Q: What is the target?

A: RusA from Thermincola ferriacetica, a crossover junction endodeoxyribonuclease, which is an enzyme that cuts four-way DNA junctions.

Q: The target sequence is: MLEKITLIIPGRPVPMVRMTRRGKYVKPRAQQYLDYLNAIAGYCYTVRPRPLLWDNISVDAAVYLPEGRRGDLDNYLKAFLDGLQRGGVFTDDKIVTEARVKIIPCPRGREKAEITIRKIG

The starting binder, an 88-residue miniprotein, is: HNSDELIEKGTVILEGAGMEISIEFMTLNGRPVVRVAINGENEQPLQTISEAIEFLKRERDRYRSEGETEIAENLSEVIEMLEEVRAQ

This is the structural model for those sequences.
Amino acid sequence: MLEKITLIIPGRPVPMVRMTRRGKYVKPRAQQYLDYLNAIAGYCYTVRPRPLLWDNISVDAAVYLPEGRRGDLDNYLKAFLDGLQRGGVFTDDKIVTEARVKIIPCPRGREKAEITIRKIG
Amino acid sequence: HNSDELIEKGTVILEGAGMEISIEFMTLNGRPVVRVAINGENEQPLQTISEAIEFLKRERDRYRSEGETEIAENLSEVIEMLEEVRAQ
Repeated sequence: MLEKITLIIPGRPVPMVRMTRRGKYVKPRAQQYLDYLNAIAGYCYTVRPRPLLWDNISVDAAVYLPEGRRGDLDNYLKAFLDGLQRGGVFTDDKIVTEARVKIIPCPRGREKAEITIRKIG
Repeated sequence: HNSDELIEKGTVILEGAGMEISIEFMTLNGRPVVRVAINGENEQPLQTISEAIEFLKRERDRYRSEGETEIAENLSEVIEMLEEVRAQ
């Protein structure tokens, strides 16, 4: 029985930003975030498992970024959780009972996200 | 003079029963292809999704014949995943 799934998503990770609308316009950074969420969901559909039937899961996210300017750590985790849910990995976020995120330095051009989902129990 | 365009789309790694299956999803000249490896070994050449399914079925049947039923069940789950991807 499978116990662990790791998704390796190429491209520079984008942290969550507050969604702001002015009529029908979306700010550029909010659009960048939505595009990243869609990319995460697309990778989940590439795997396209049925929704996980696990009762309890942990999510461990490794954010590969070059040294220098970045977003807040917790906003990367929120982006990954939002993306996984959008991608149908889980429907009820209450089954996520452990979550971790860390930054791992990398050379420019090697940016990626590694999202590990483990069955608990 | 013709260079094939290989674009990486993502990688999934599935683990259970002490076994790891990695699947690299790519496009080659716009067509979906995958690279499959079991435990970092037995890496296959670039294949279509259908060819990868057939490889995994042969591995499942081999592990089943060797009495590794839990590994064979994990391979069945991965095969089902790829069949769903192909059906999209």

Where is the site?

A: It spans the target's N-terminal strand and a nearby helix and loop. The binder's first strand pairs with target Glu3 to Ile8, while its second helix lies by target Met1, Leu2, Val47 and Arg50. All structures and binding effects here come from computation, with nothing measured in a laboratory. Each mutant is compared with the baseline, the best design so far.

Q: What does K9Q do?

A: The prediction is essentially unchanged. Lysine and glutamine both only graze target Pro10 and Tyr43, so this charge seems to matter little.

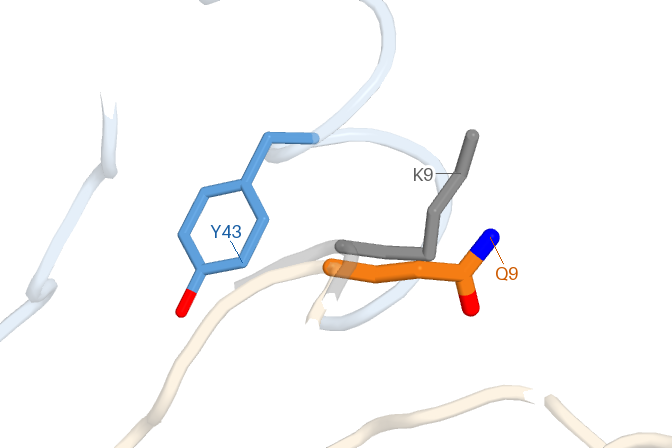
K9Q near target Tyr43, with the old side chain gray, the new one orange and target residues blue. The close-ups each come from a single predicted structure, whose polar contacts are dashed; only those that persist from model to model count as bonds in the text.

Q: And L14R?

A: It comes out about level in the prediction. Binder Leu14 rests against target Leu2 and Ile5. Arginine keeps only Leu2, perhaps through its long hydrocarbon stem, and nears the like-charged target Arg48, while binder Asn74 and Glu77 lose their packing against Leu2. The contacts don't explain why this costs so little.

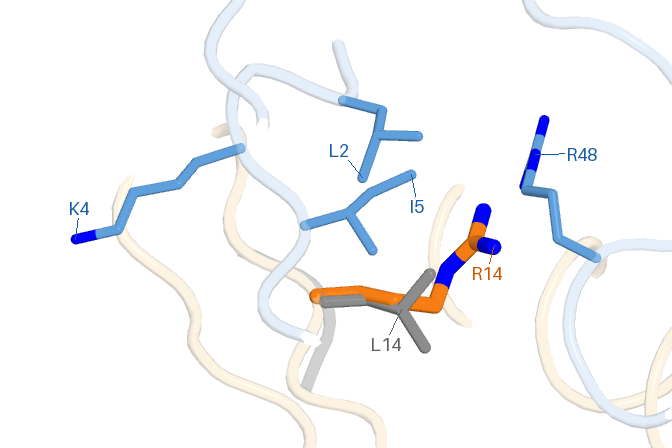
L14R with target Leu2, Lys4, Ile5 and Arg48.

Q: What about G16I?

A: The modelled interface deteriorates. Isoleucine presses against target Met1 and Leu2, which glycine only brushed, and binder Ala17 gains a backbone hydrogen bond to Met1. However, binder Asn74 loses much of its hold on those residues, and binder Glu15 approaches the like-charged target Glu3. The added bulk probably displaces the target's N-terminus.

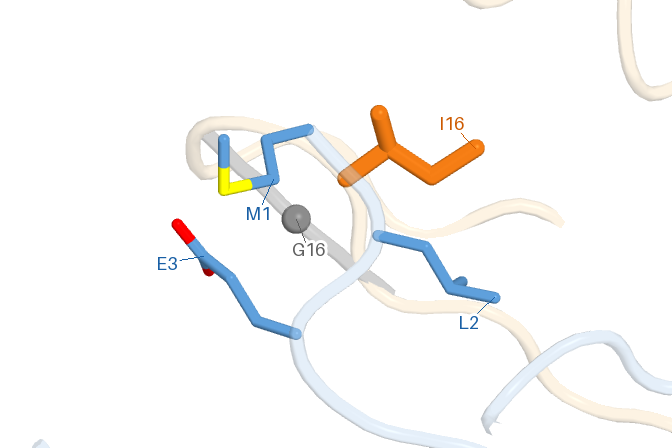
G16I with target Met1, Leu2 and Glu3.

Q: How does V12Q/E15Y/M81W/V85W fare?

A: It comes out far behind in the prediction. Binder Gln12 and both tryptophans gain hydrogen bonds to the target backbone, but Tyr15 gives up the salt bridge to target Lys4, and neither tryptophan keeps the contact with target Val47. Polarity and bulk may disturb this hydrophobic patch, though no substitution can be singled out.

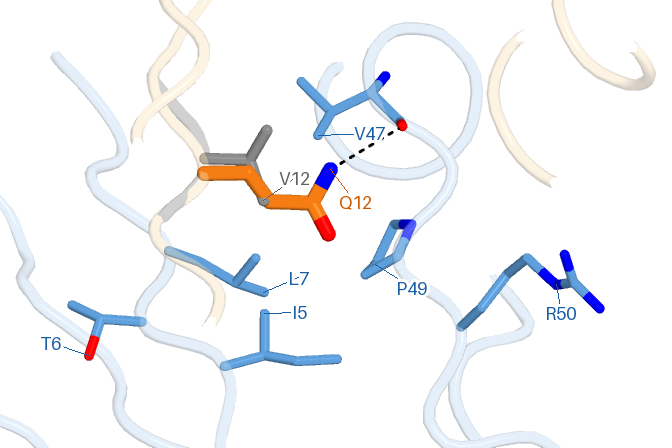
V12Q with target Ile5, Thr6, Leu7, Val47, Pro49 and Arg50.

Q: What happens with N74F?

A: The modelled interface improves, and this mutant becomes the baseline. Asparagine hydrogen-bonded to the backbone of target Met1 and Leu2. Phenylalanine instead lies against Leu2, while binder Glu77 picks up a bond to Leu2's backbone and touches Met1. The ring plausibly covers leucine better, with a neighbour taking over the polar role.

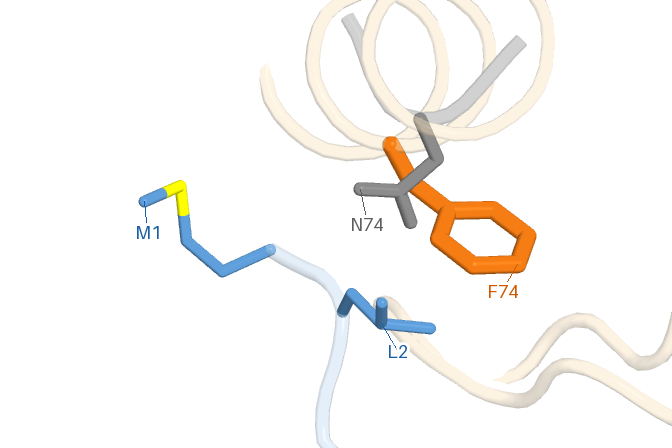
N74F with target Met1 and Leu2.

Q: And L14F/F25V/M81Y/E84P?

A: This mutant comes out behind in the prediction. Binder Phe14 keeps leucine's partners, Val25 adds target Tyr43 to its Val47 contact, and Tyr81 hydrogen-bonds to target Arg48. Pro84, though, loses the salt bridge to target Arg50 and puts a helix breaker in the binder's helix, which may outweigh those additions.

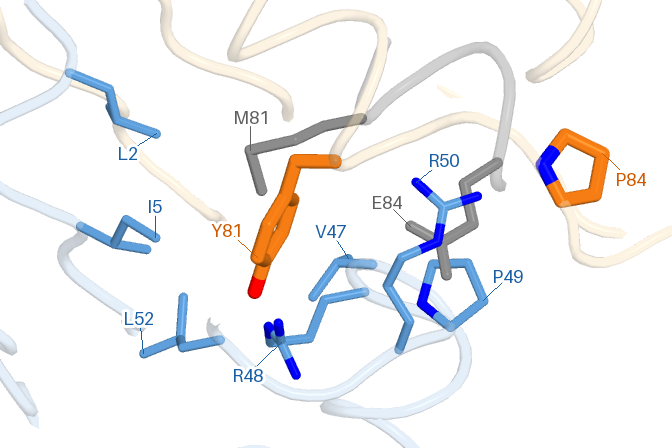
M81Y and E84P with target residues including Val47, Arg48, Pro49 and Arg50.

Q: What does G10P/E15S/A17G/E77N give?

A: The modelled interface deteriorates. Binder Pro10 gains contact with target Tyr43, Ser15 keeps the strand pairing without the salt bridge to target Lys4, and Gly17 stays peripheral. The shorter Asn77 holds target Leu2 but loses Met1. Proline may strain the binder's strand, but the cause isn't isolated.

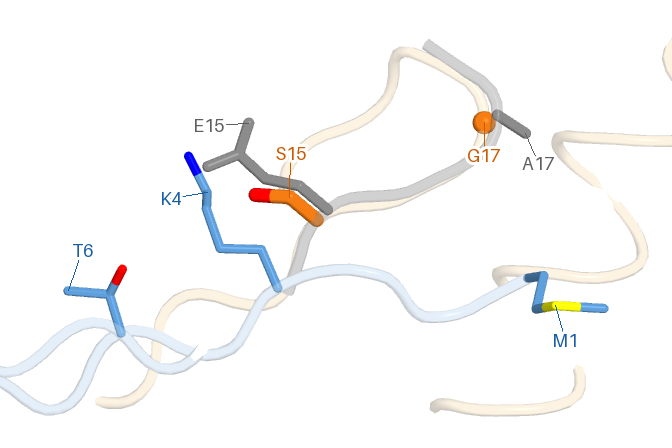
E15S and A17G with target Met1, Lys4 and Thr6.

Q: How about E15S/E20D/G40K/E77Q?

A: It comes out ahead in the prediction, and all four substitutions enter the baseline. Binder Ser15 again pairs with target Glu3 and Lys4, so the salt bridge appears dispensable. Binder Gln77 keeps the Met1 contact and the bond to Leu2's backbone, and binder Ile13 now leans on target Thr6. Asp20 and Lys40 make no lasting contact with the target. The credit cannot be divided.

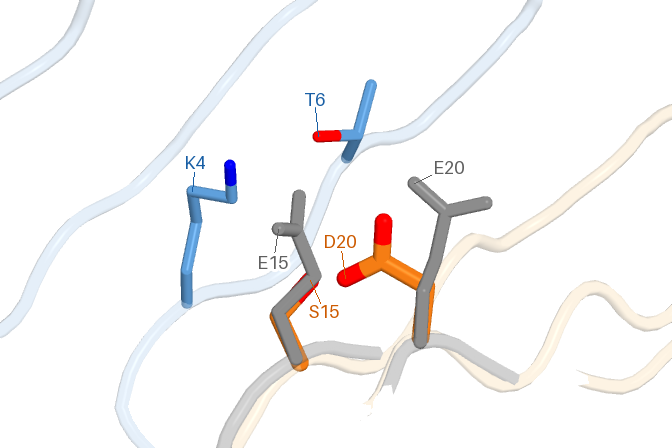
E15S and E20D with target Lys4 and Thr6.

Q: What does A17V change?

A: The prediction hardly moves. Like alanine, valine in this binder loop only skims target Met1 and Glu3.

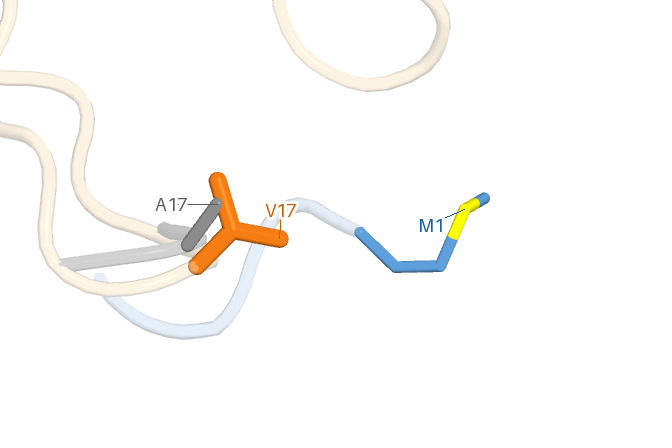
A17V near target Met1.

Q: And I13Q/S15W/G16R/F25M?

A: The modelled interface deteriorates sharply. Binder Trp15 adds a hydrogen bond to target Glu3, and Met25 still meets target Val47, but Gln13 loses its side-chain contact with target Thr6. Binder Arg16 settles against target Met1 while Gln77 lets go of Met1 and Leu2, recalling the displacement seen with G16I.

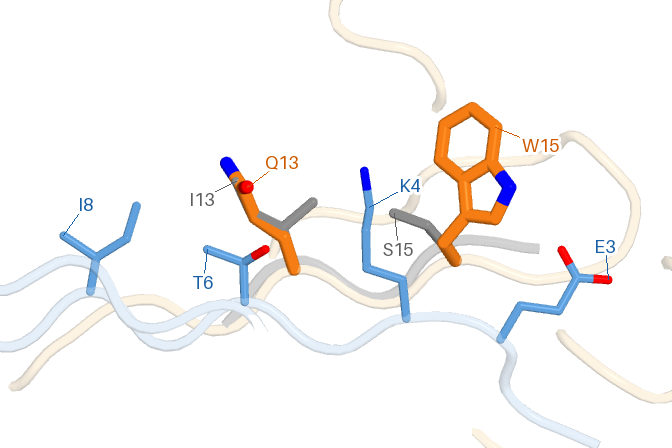
S15W and I13Q with target Glu3, Lys4, Thr6 and Ile8.

Q: Where does L14E/E73I/F74Y/E84L land?

A: Far behind in the prediction. Binder Glu14 and Tyr74 keep their predecessors' partners, and Ile73 remains marginal. Leu84 cannot form the salt bridge to target Arg50, and binder Val12 loses a backbone hydrogen bond to target Tyr43. An acid against target Leu2 and Ile5 may also be costly to shield from water.

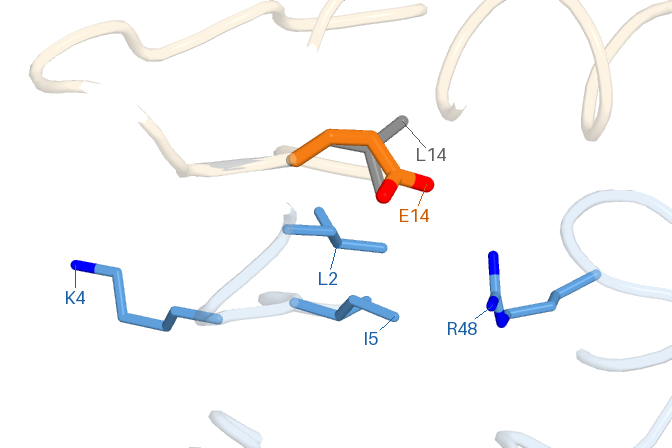
L14E with target Leu2, Lys4, Ile5 and Arg48.

Q: What about F25W?

A: The modelled interface holds steady, and the baseline stays. Tryptophan meets target Val47 as phenylalanine did. Binder Val85 gains target Arg48, while binder Glu84 and Gln88 each lose some contact, so the shifts may cancel.

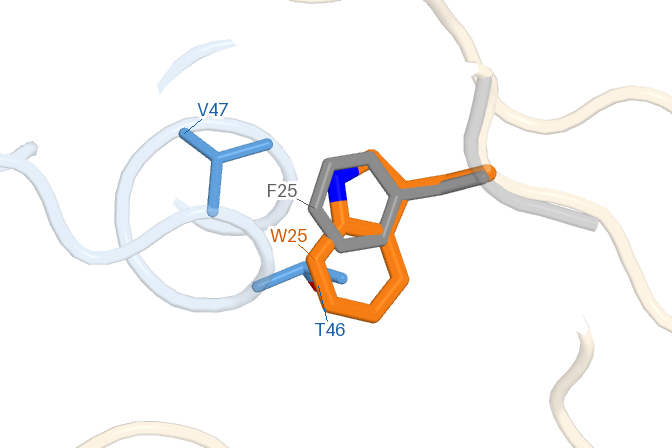
F25W with target Thr46 and Val47.

Q: And I13D?

A: It comes out far behind in the prediction. The backbone pairing with target Thr6 survives, but the side-chain contact goes, as does binder Val12's bond to target Tyr43. Isoleucine is branched, hydrophobic and well suited to strands, whereas aspartate is short, charged and a poor strand former, so both packing and strand stability probably suffer.

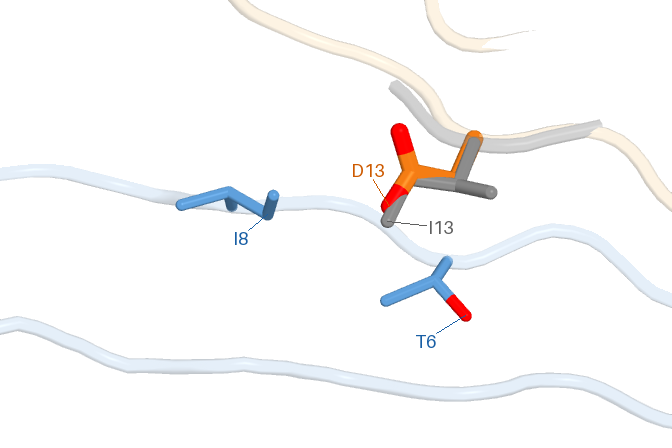
I13D with target Thr6 and Ile8.

Q: What does K9M do?

A: The prediction is much the same. Methionine also stays at the fringe of target Pro10 and Tyr43, suggesting that this position tolerates varied chemistry.

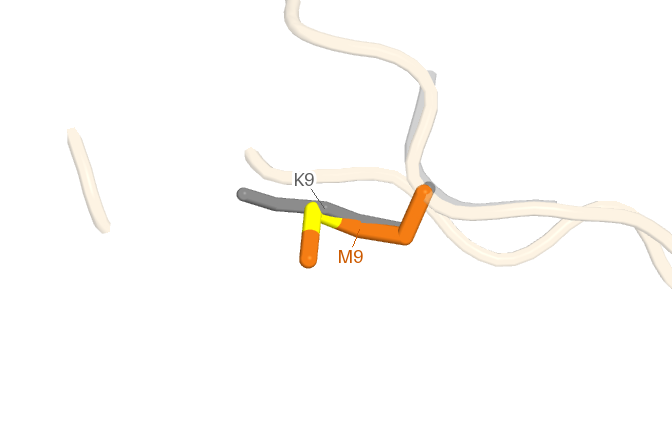
K9M, with no target residue close enough to be drawn.

Q: How does T11W/L14K/F74Y/E84Q do?

A: The modelled interface deteriorates greatly. Binder Trp11 and Tyr74 preserve the existing contacts, but Lys14 pulls away from target Leu2 and Ile5, Gln84 loses the salt bridge to target Arg50, and binder Ile13 slips off target Thr6. Since arginine was tolerated at binder position 14, positive charge there is unlikely to be the whole explanation.

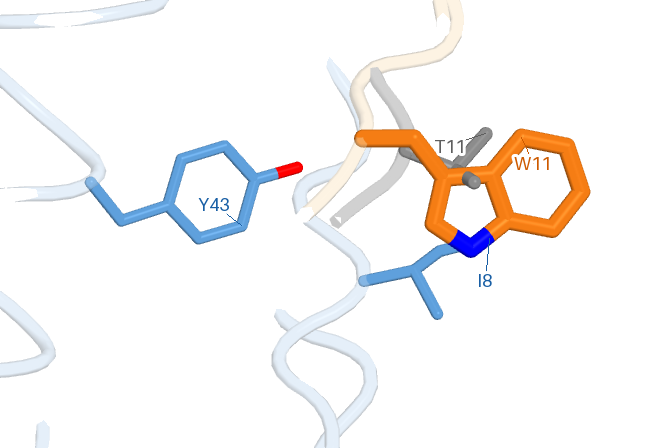
T11W with target Ile8 and Tyr43.

Q: And G10W/G16N/M81Y/Q88L?

A: This one comes out far behind in the prediction. Where glycine had little contact, binder Trp10 wedges between the target's strand and helix, and binder Thr11 and Val12 lose their bonds to target Tyr43. Binder Asn16 and Tyr81 gain hydrogen bonds to the target backbone, while Leu88 gives one up. The large ring may push Tyr43 aside, though it isn't tested alone.

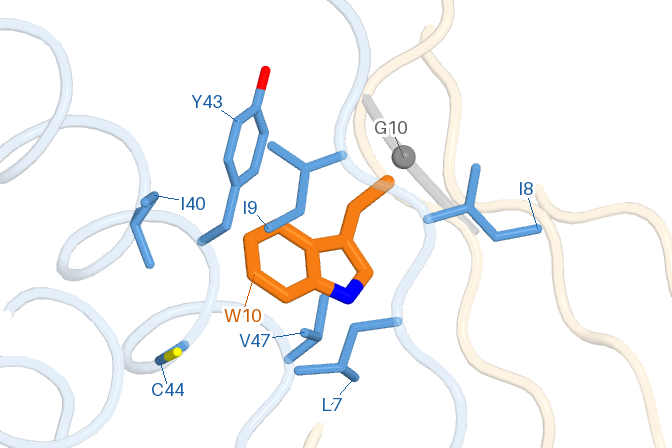
G10W with target residues including Leu7, Ile9, Ile40, Tyr43 and Val47.

Q: What comes of I13M/L14E/F25H/Q88E?

A: The modelled interface deteriorates severely. The strand pairing slips by one residue: binder Glu14 now pairs with target Glu3 and Lys4, forming a salt bridge to the latter, and binder Val12 and Gly10 take over target Thr6 and Ile8. Binder Met13 turns to target Leu2, His25 leaves target Val47, and Glu88 loses its bond to target Tyr45. The new register presumably fits the hydrophobic surface less well.

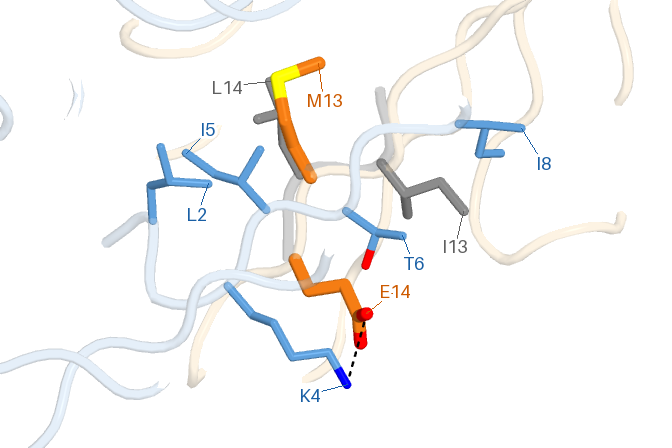
L14E and I13M with target Leu2, Lys4, Ile5, Thr6 and Ile8.

Q: And T11I?

A: It comes out even in the prediction. Isoleucine, branched like threonine, keeps the contact with target Ile8 and the backbone bonds to Ile8 and Tyr43, so the hydroxyl seems unnecessary.

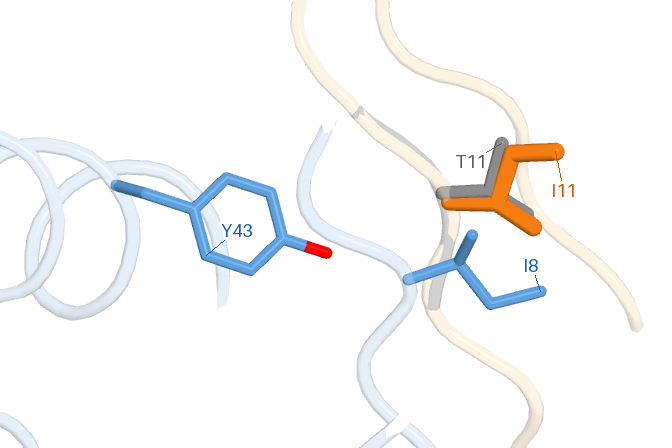
T11I with target Ile8 and Tyr43.

Q: Which design is best overall?

A: The one carrying E15S/E20D/G40K/N74F/E77Q, which comes out far ahead of the start in the prediction, with a confidently modelled interface. Its sequence is: HNSDELIEKGTVILSGAGMDISIEFMTLNGRPVVRVAINKENEQPLQTISEAIEFLKRERDRYRSEGETEIAEFLSQVIEMLEEVRAQ

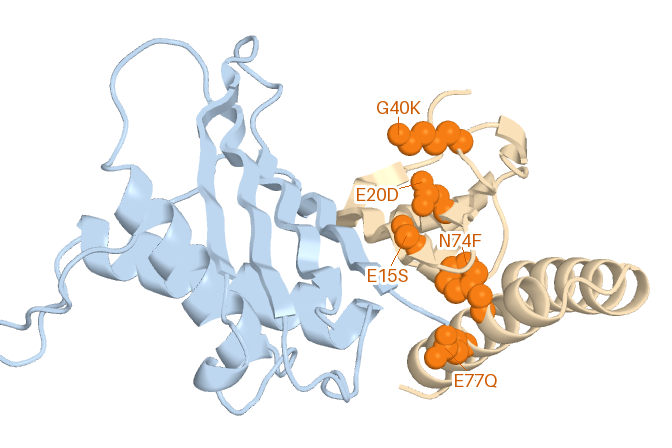
The final complex, with the target pale blue, the binder pale orange and the side chains that differ from the start as orange spheres.

Q: What does this target want from a binder?

A: The predictions favor a strand held in register, with binder positions 11, 13 and 15 pairing to target Ile8, Thr6 and Lys4. Threonine or isoleucine suits 11, isoleucine suits 13, and serine suffices at 15. Binder Val12, Phe25 and Val85 form a hydrophobic patch around target Val47, with tryptophan also accepted at 25. Binder Phe74 and Leu14 cover target Leu2, although arginine is tolerated at 14. Binder Gln77 and Gln88 supply hydrogen bonds to the target backbone, and Glu84 pairs with target Arg50. Binder positions 9 and 17 appear permissive.

The clearest things to avoid in the binder are aspartate at 13 and bulk in place of Gly16. Replacing Gly10, Met81 or Glu84, or putting tyrosine at 74, is also suspect, though these appear only in combined mutants. Extra contacts often fail to improve the prediction when existing ones are lost.